Q: The target is Immunity protein 35 from Chryseobacterium: MNYTQKEILEKAKIILKDLQAKYYNEKNIKGASFEKEKSIHGNENKKLPCWTVLINEPVFNSSIFLYISDEDAEPIYIRSKHKTSEIIKNSDGTYIRK

The starting antibody Fv, numbered sequentially along each chain, is: VH: EVQLVQSGAEVKKPGASVKVSCKASGYTFDIYSIHWVRQAPGQGLEWIGGIIPGFNYAVYRRKFQGRVTMTADTSTSTVYMELSSLRSEDTAVYYCARSSLDSDVDVWGQGTLVTVSS VL: DVQVTQSPSSLSASVGDRVTITCRSSQSTENDYVKYSISWYLHKPGKAPQLLIYEDSNRASGVPDRFSGSGSGTDFTLTISSLQPEDFATYYCMQHGLSRLTFGQGTKVEIK

Predicted structure:
């Protein structure tokens, strides 16, 4: 582990402020869990140390998962039931869904 | 092979508690949710609550708030549901079931009969 | 909280009949951040529920062609094109968001 849970949760706040904008609410961030060898969605042969951040979706009271690489603390993708979005950093440094 | 194996039938008196276990195998336990669903005689399926074991994050149906607790032991890949202050209407078959982002609830335990009688 | 309402609560039918069961969600199954779907289950006494349809319209593995699901938004249907003897059971729609499940109240399909 290159990052602590606290560092990952603080990074998640930054990412989610960009992705959720006016709907952002820090209370919806429920925790982070580490996997040493996470298989990347869409590429089963690639594995990396990864944090999964659990976020509550308040309309359905359900779960969204934000995946952050432990290699550089950068987001990879965000997933919910039936919806996966790769996350990239825009030229101005803000996080967006691809 | 993905399997959910539940603990055996229980007979309880009103006011007691019951704790049902659900042992998972054949998949990555931590990030799949485990749900508890019951069916009382002559009734429909009733969701009780669910837990995501790796986050120790549980959500309960409002009707059961205060009477149900779901816990997970990731070292044994086992989820527990404890229902307290039992009443005769809690007599039901209790199922655990797995869900994930890529599938709906697709794997069910065999069911555990809990009988609450005086 | 999202509510899911099925109709009818019960119906009587004969082998070979076309059966349609409806399910209505109190909220649309999609917002800007998430997409949810409706699943359909078959349940017989003494058996665990069996998944029939997932993601609104996809048949689960091993489920016969006579079962189909359709709909979007708030209104969804399960159709059995030609009822078979093994299809007499209770059917449930369910909305799934990973951490919460919402079942309809069930539709009992009985032999006429």

A: All structures and binding effects here are computed predictions, not laboratory measurements.

Q: What happens to binding with light T29->N + light Y36->L?

A: It probably improves greatly, and this becomes the working design. Light L36 loses tyrosine's contact with target S62 but still rests against target F60 and K81, while light position 29 only grazes target F60 either way. The smaller leucine may let the loop settle closer, since light Y33 gains a backbone hydrogen bond to target S80, but neither replacement is tested alone.

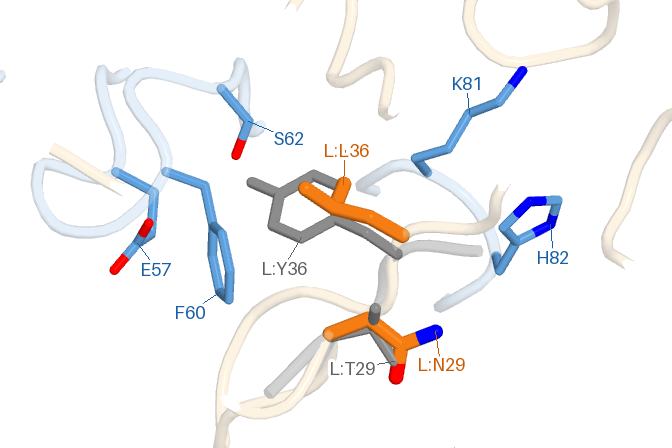
Light Y36->L + light T29->N near target F60, S62 and K81, with old side chains gray, new ones orange and target residues blue. Each close-up shows one of several predicted models, with close polar atoms joined by dashes; a bond that most other predictions lack is treated as absent in the text.

Q: Does heavy L101->E + light L98->F bring stronger binding?

A: No, predicted binding weakens. Heavy E101 trades packing against target F65 and S80 for a hydrogen bond to target Y67 and a salt bridge to target R79. Light F98 keeps target F65 but loses S63. The polar gains may not repay the lost packing.

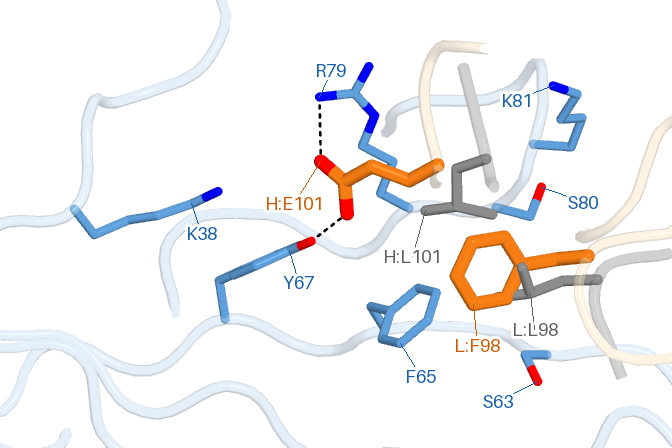
Heavy L101->E + light L98->F near target S63, F65, Y67 and R79.

Q: Does light N29->F + light E55->Q + light G97->Y hold on as well as the working design?

A: No, it is predicted to hold on far less well, with no reliable bound arrangement. In the working design, light E55 lies against target H82 and light G97 pairs its backbone with that of target S63. Tyrosine might crowd that pairing, though the cause is unresolved.

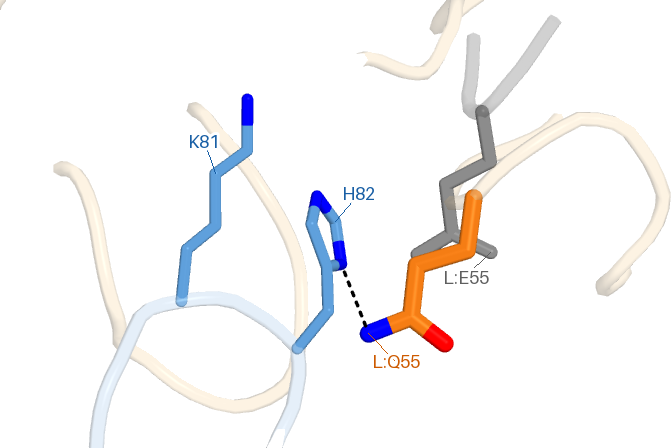
Light E55->Q near target K81 and H82.

Q: Is heavy L101->E + light Y33->F + light K35->E a poorer binder?

A: Yes, it is modelled as poorer. Light F33 adds target L19 and I78, but heavy E101 again gives up target F65 and S80, and light E35 loses a backbone hydrogen bond to target K81. Those losses may outweigh the gain.

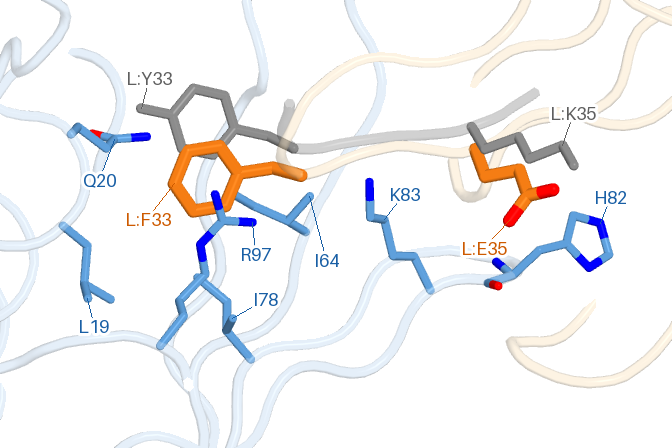
Light Y33->F + light K35->E near target L19, I78, H82 and K83.

Q: Does heavy Y57->F + heavy D102->N + light S99->N improve recognition?

A: No, predicted recognition worsens sharply, and no dependable complex emerges to show why. The original residues all touch the target: heavy Y57 at K30 and L54, heavy D102 through a salt bridge to R79, and light S99 through hydrogen bonds to N61 and S63.

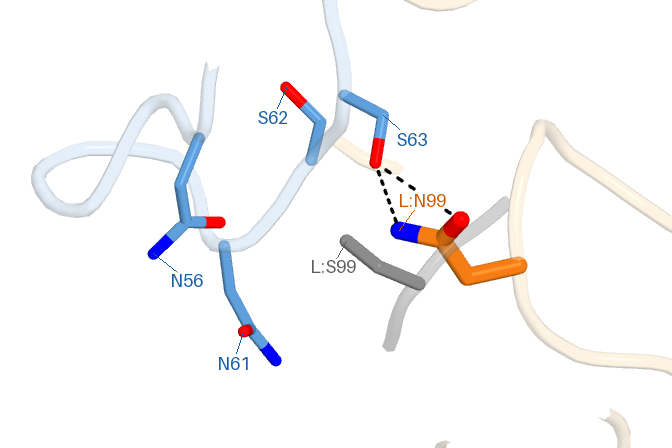
Light S99->N near target N61, S62 and S63.

Q: Would light Y33->F alone be a step backward?

A: No, the prediction is more like standing still. The residue loses target I64 but keeps target Q20, R97 and the backbone bond to S80, suggesting that its hydroxyl is dispensable. The working design keeps tyrosine.

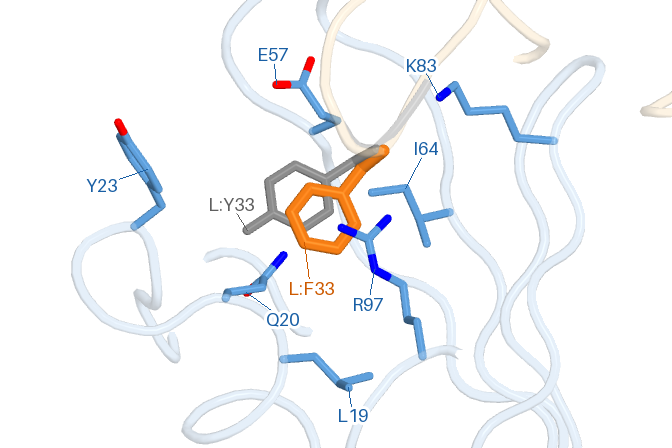
Light Y33->F near target Q20, I64 and R97.

Q: What happens to binding with light N29->I + light E30->Q?

A: It probably deteriorates badly, and the binder cannot be placed with confidence. Light N29 hardly meets the target, whereas light E30 forms a salt bridge with target K83. Neutral glutamine cannot supply that charge pairing, which is a plausible cause.

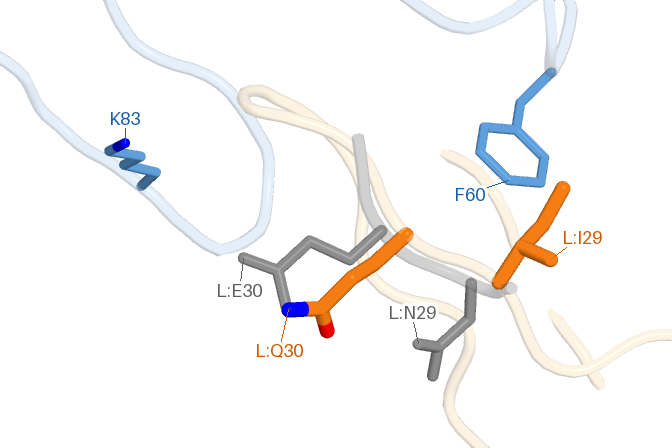
Light E30->Q + light N29->I near target F60 and K83.

Q: Does heavy Y57->E + light N29->L + light E55->D strengthen binding?

A: No, computed binding weakens greatly. The local contacts do not explain it: heavy E57 still meets target K30 and L54, light L29 leans on target F60, and light D55 hydrogen-bonds to target H82. Elsewhere, heavy F55 loses target T52 and F65, so the heavy chain may sit less snugly.

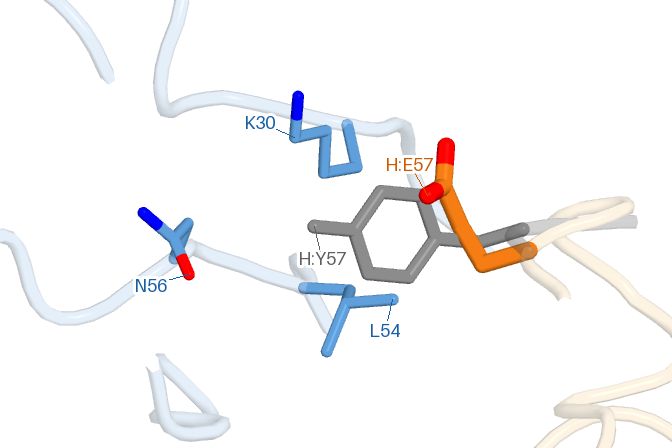
Heavy Y57->E near target K30, L54 and N56.

Q: Does heavy G54->Y + light S99->G still hold the target as well?

A: No, its predicted hold is far weaker, and its placement is uncertain. Heavy G54 only brushes target S33, while light S99 hydrogen-bonds to target S63 and the N61 backbone. Removing the serine hydroxyl, adding a bulky ring, or both could be responsible.

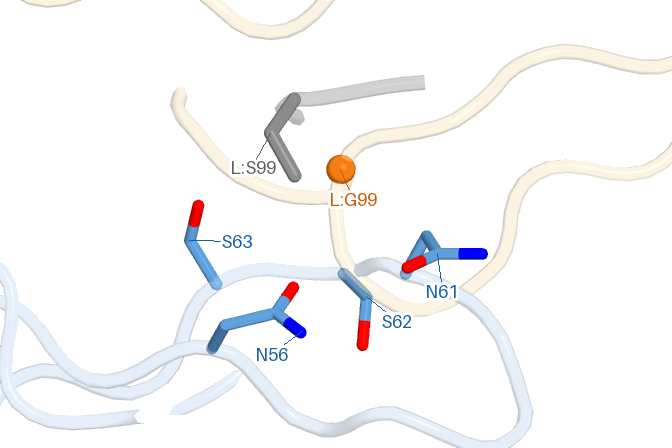
Light S99->G, laid onto the earlier design's pose, near target N61 and S63.

Q: Is heavy F55->L + heavy D102->E a poorer binder?

A: Yes, far poorer by prediction, with no trustworthy bound structure. Heavy F55 covers target G31, A32, S33, T52, L54 and F65, a broad strand surface that leucine may fill poorly. Lengthening heavy D102 could also disturb the fit at target R79.

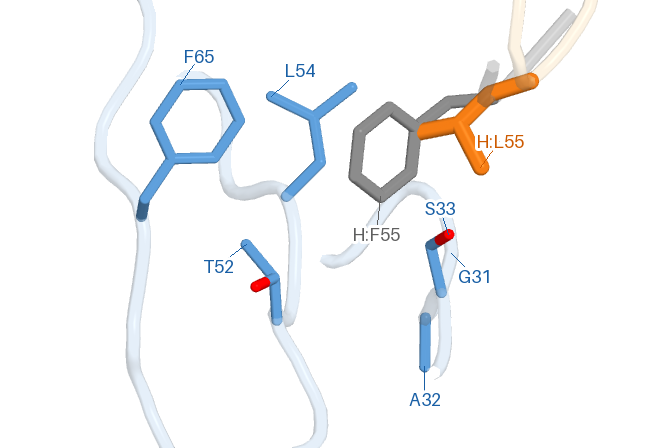
Heavy F55->L, laid onto the earlier design's pose, near target S33, T52, L54 and F65.

Q: Does heavy G54->K improve recognition?

A: Yes, predicted recognition improves greatly, and this becomes the working design. Where glycine scarcely reaches target S33, lysine lies along target S33 and E35 and forms a salt bridge with the latter. That reach and complementary charge apparently outweigh two backbone hydrogen bonds lost at target K81.

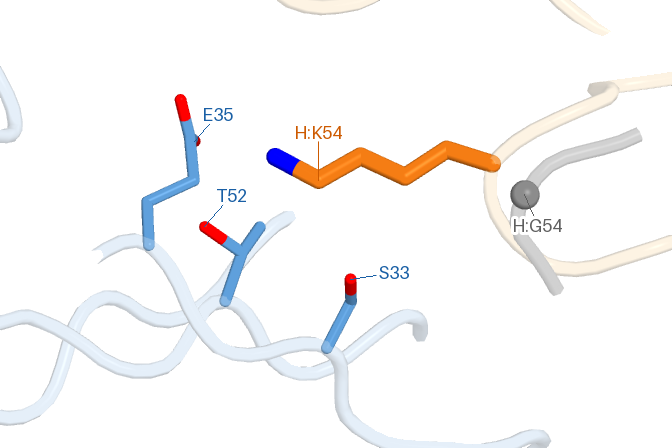
Heavy G54->K near target S33, E35 and T52.

Q: Would heavy Y57->I + heavy S99->K + light L98->H be a step backward?

A: Yes, modelled binding worsens. Heavy I57 and light H98 keep their predecessors' packing partners, but heavy K99 finds no stable contact where serine skims target K81. Heavy S100 and S103 lose their backbone bonds to that lysine, perhaps because the added positive charge unsettles the loop.

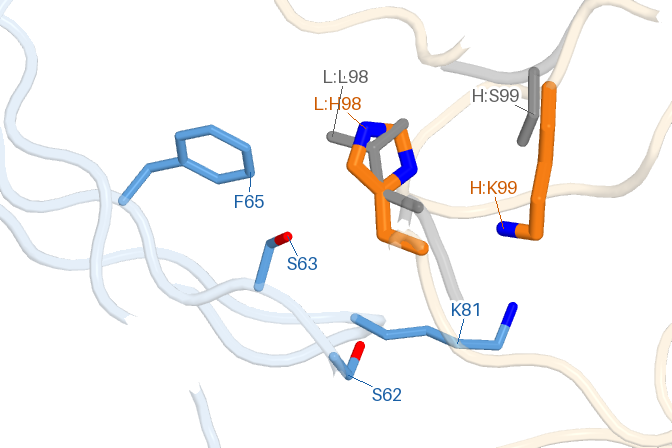
Light L98->H + heavy S99->K near target S63, F65 and K81.

Q: What happens to binding with heavy L101->E + light Y33->F + light R100->V?

A: It probably deteriorates severely, and no convincing complex appears. In the working design, heavy L101 rests on target F65, R79 and S80, and light R100 on target N61. Since light Y33->F alone changes little, the other two replacements are likelier causes.

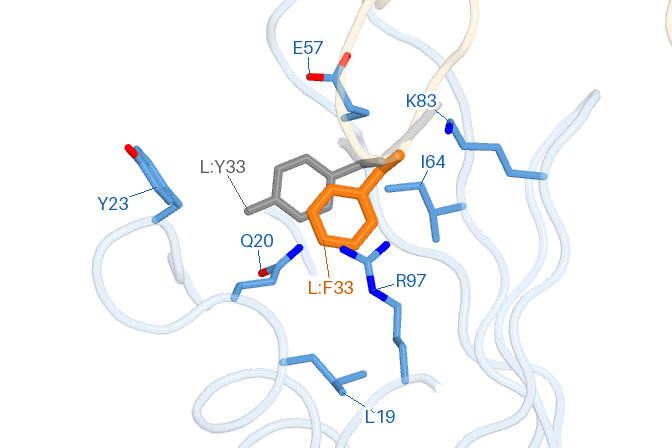
Light Y33->F, laid onto the earlier design's pose, near target L19, Q20 and R97.

Q: Does heavy D102->Y + light N29->I + light Y33->F bring stronger binding?

A: No, binding is expected to weaken. Heavy Y102 swaps the salt bridge with target R79 for a hydrogen bond and packing, light I29 stays marginal, and light F33 broadens its contacts. Elsewhere, packing on target S63, I64 and K83 slips, possibly to accommodate the bulky tyrosine.

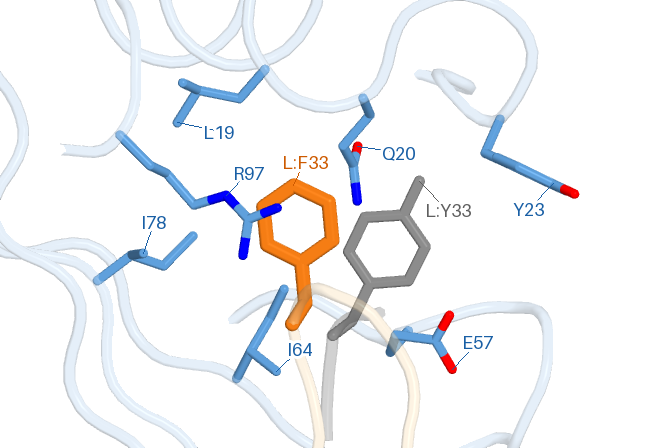
Light Y33->F near target L19, Q20, I78 and R97.

Q: With light Y33->F alone, does the current working design hold on as well?

A: Yes, about as well in the prediction, so the working design is unchanged. Phenylalanine keeps target Q20 and the backbone bond to target S80 and adds target L19 and R97, with no evident benefit.

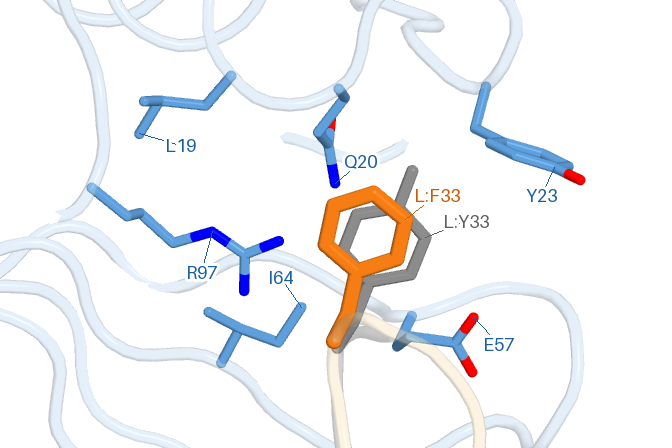
Light Y33->F near target L19, Q20 and R97.

Q: Is light N29->I + light H96->D a poorer binder?

A: No, it is predicted to be roughly equivalent, and it is not carried forward. Light I29 still only grazes target F60. Light D96 keeps histidine's packing on target K81 and adds a salt bridge, and heavy D104 gains one there too. The contacts do not explain why this brings no advantage.

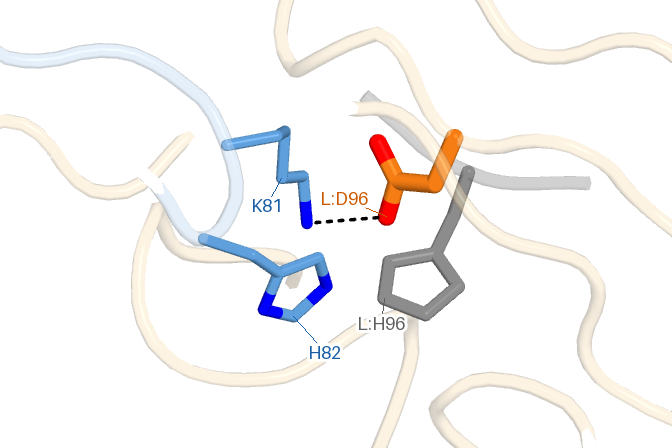
Light H96->D near target K81 and H82.

Q: Does heavy D102->A + light Y33->F + light H96->D improve recognition?

A: Yes, predicted recognition improves, and this becomes the working design. Heavy A102 gives up the salt bridge to target R79, light F33 nestles among target L19, Q20, I64, I78 and R97, and light D96 pairs with target K81. Removing one acid may help another fit near that lysine, but the credit belongs to the combination.

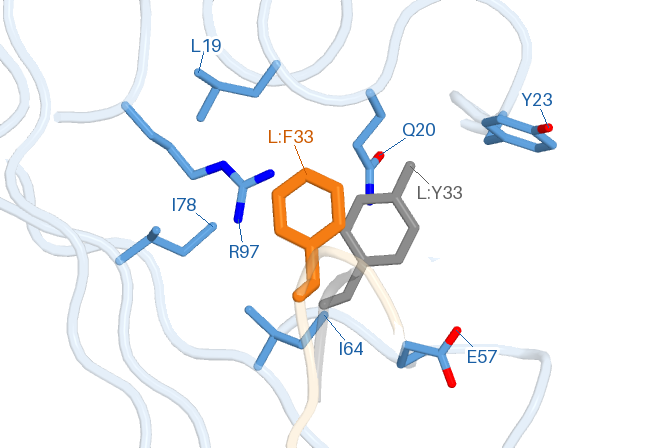
Light Y33->F near target L19, Q20, I64, I78 and R97.

Q: Which variant ranks best overall?

A: That last one, predicted to bind far better than the start. It carries heavy G54->K + heavy D102->A + light T29->N + light Y33->F + light Y36->L + light H96->D: VH: EVQLVQSGAEVKKPGASVKVSCKASGYTFDIYSIHWVRQAPGQGLEWIGGIIPKFNYAVYRRKFQGRVTMTADTSTSTVYMELSSLRSEDTAVYYCARSSLASDVDVWGQGTLVTVSS VL: DVQVTQSPSSLSASVGDRVTITCRSSQSNENDFVKLSISWYLHKPGKAPQLLIYEDSNRASGVPDRFSGSGSGTDFTLTISSLQPEDFATYYCMQDGLSRLTFGQGTKVEIK

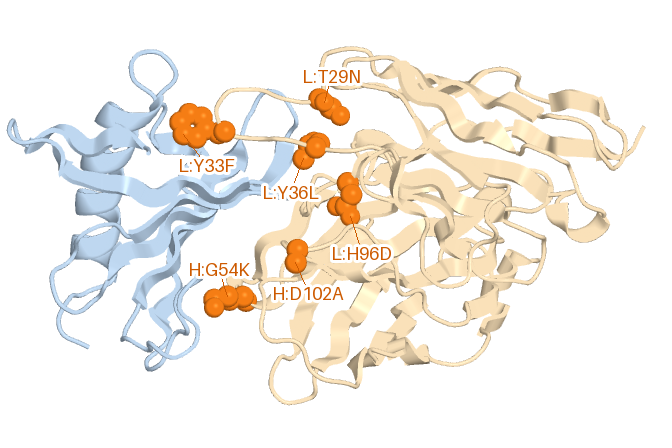
The whole final complex, target pale blue and binder pale orange, with side chains that differ from the start as orange spheres.

Q: What does this target want from a binder?

A: The predictions favor hydrophobic packing bordered by matching charges. Aromatic heavy F55 and Y57, with leucines at heavy 101 and light 98, cover the strand surface around target L54 and F65. Compact light V34 and L36 meet target F60, and either tyrosine or phenylalanine serves at light 33 beside target Q20.

The clearest single preference is lysine at heavy 54, facing target E35. The best design also sets acids against target lysines: light D96 and heavy D104 at K81, and light E30 at K83. Small light G97 and S99 supply hydrogen bonds around target N61 and S63. Heavy 102 can be alanine in this combination, with heavy D30 pairing with target R79.

The predictions disfavor glutamate at heavy 101, loss of the rings at heavy 55 and 57, lysine at heavy 99, neutralizing light E30, and replacing light G97 or S99. These cautions all come from combined replacements, so each remains an inference.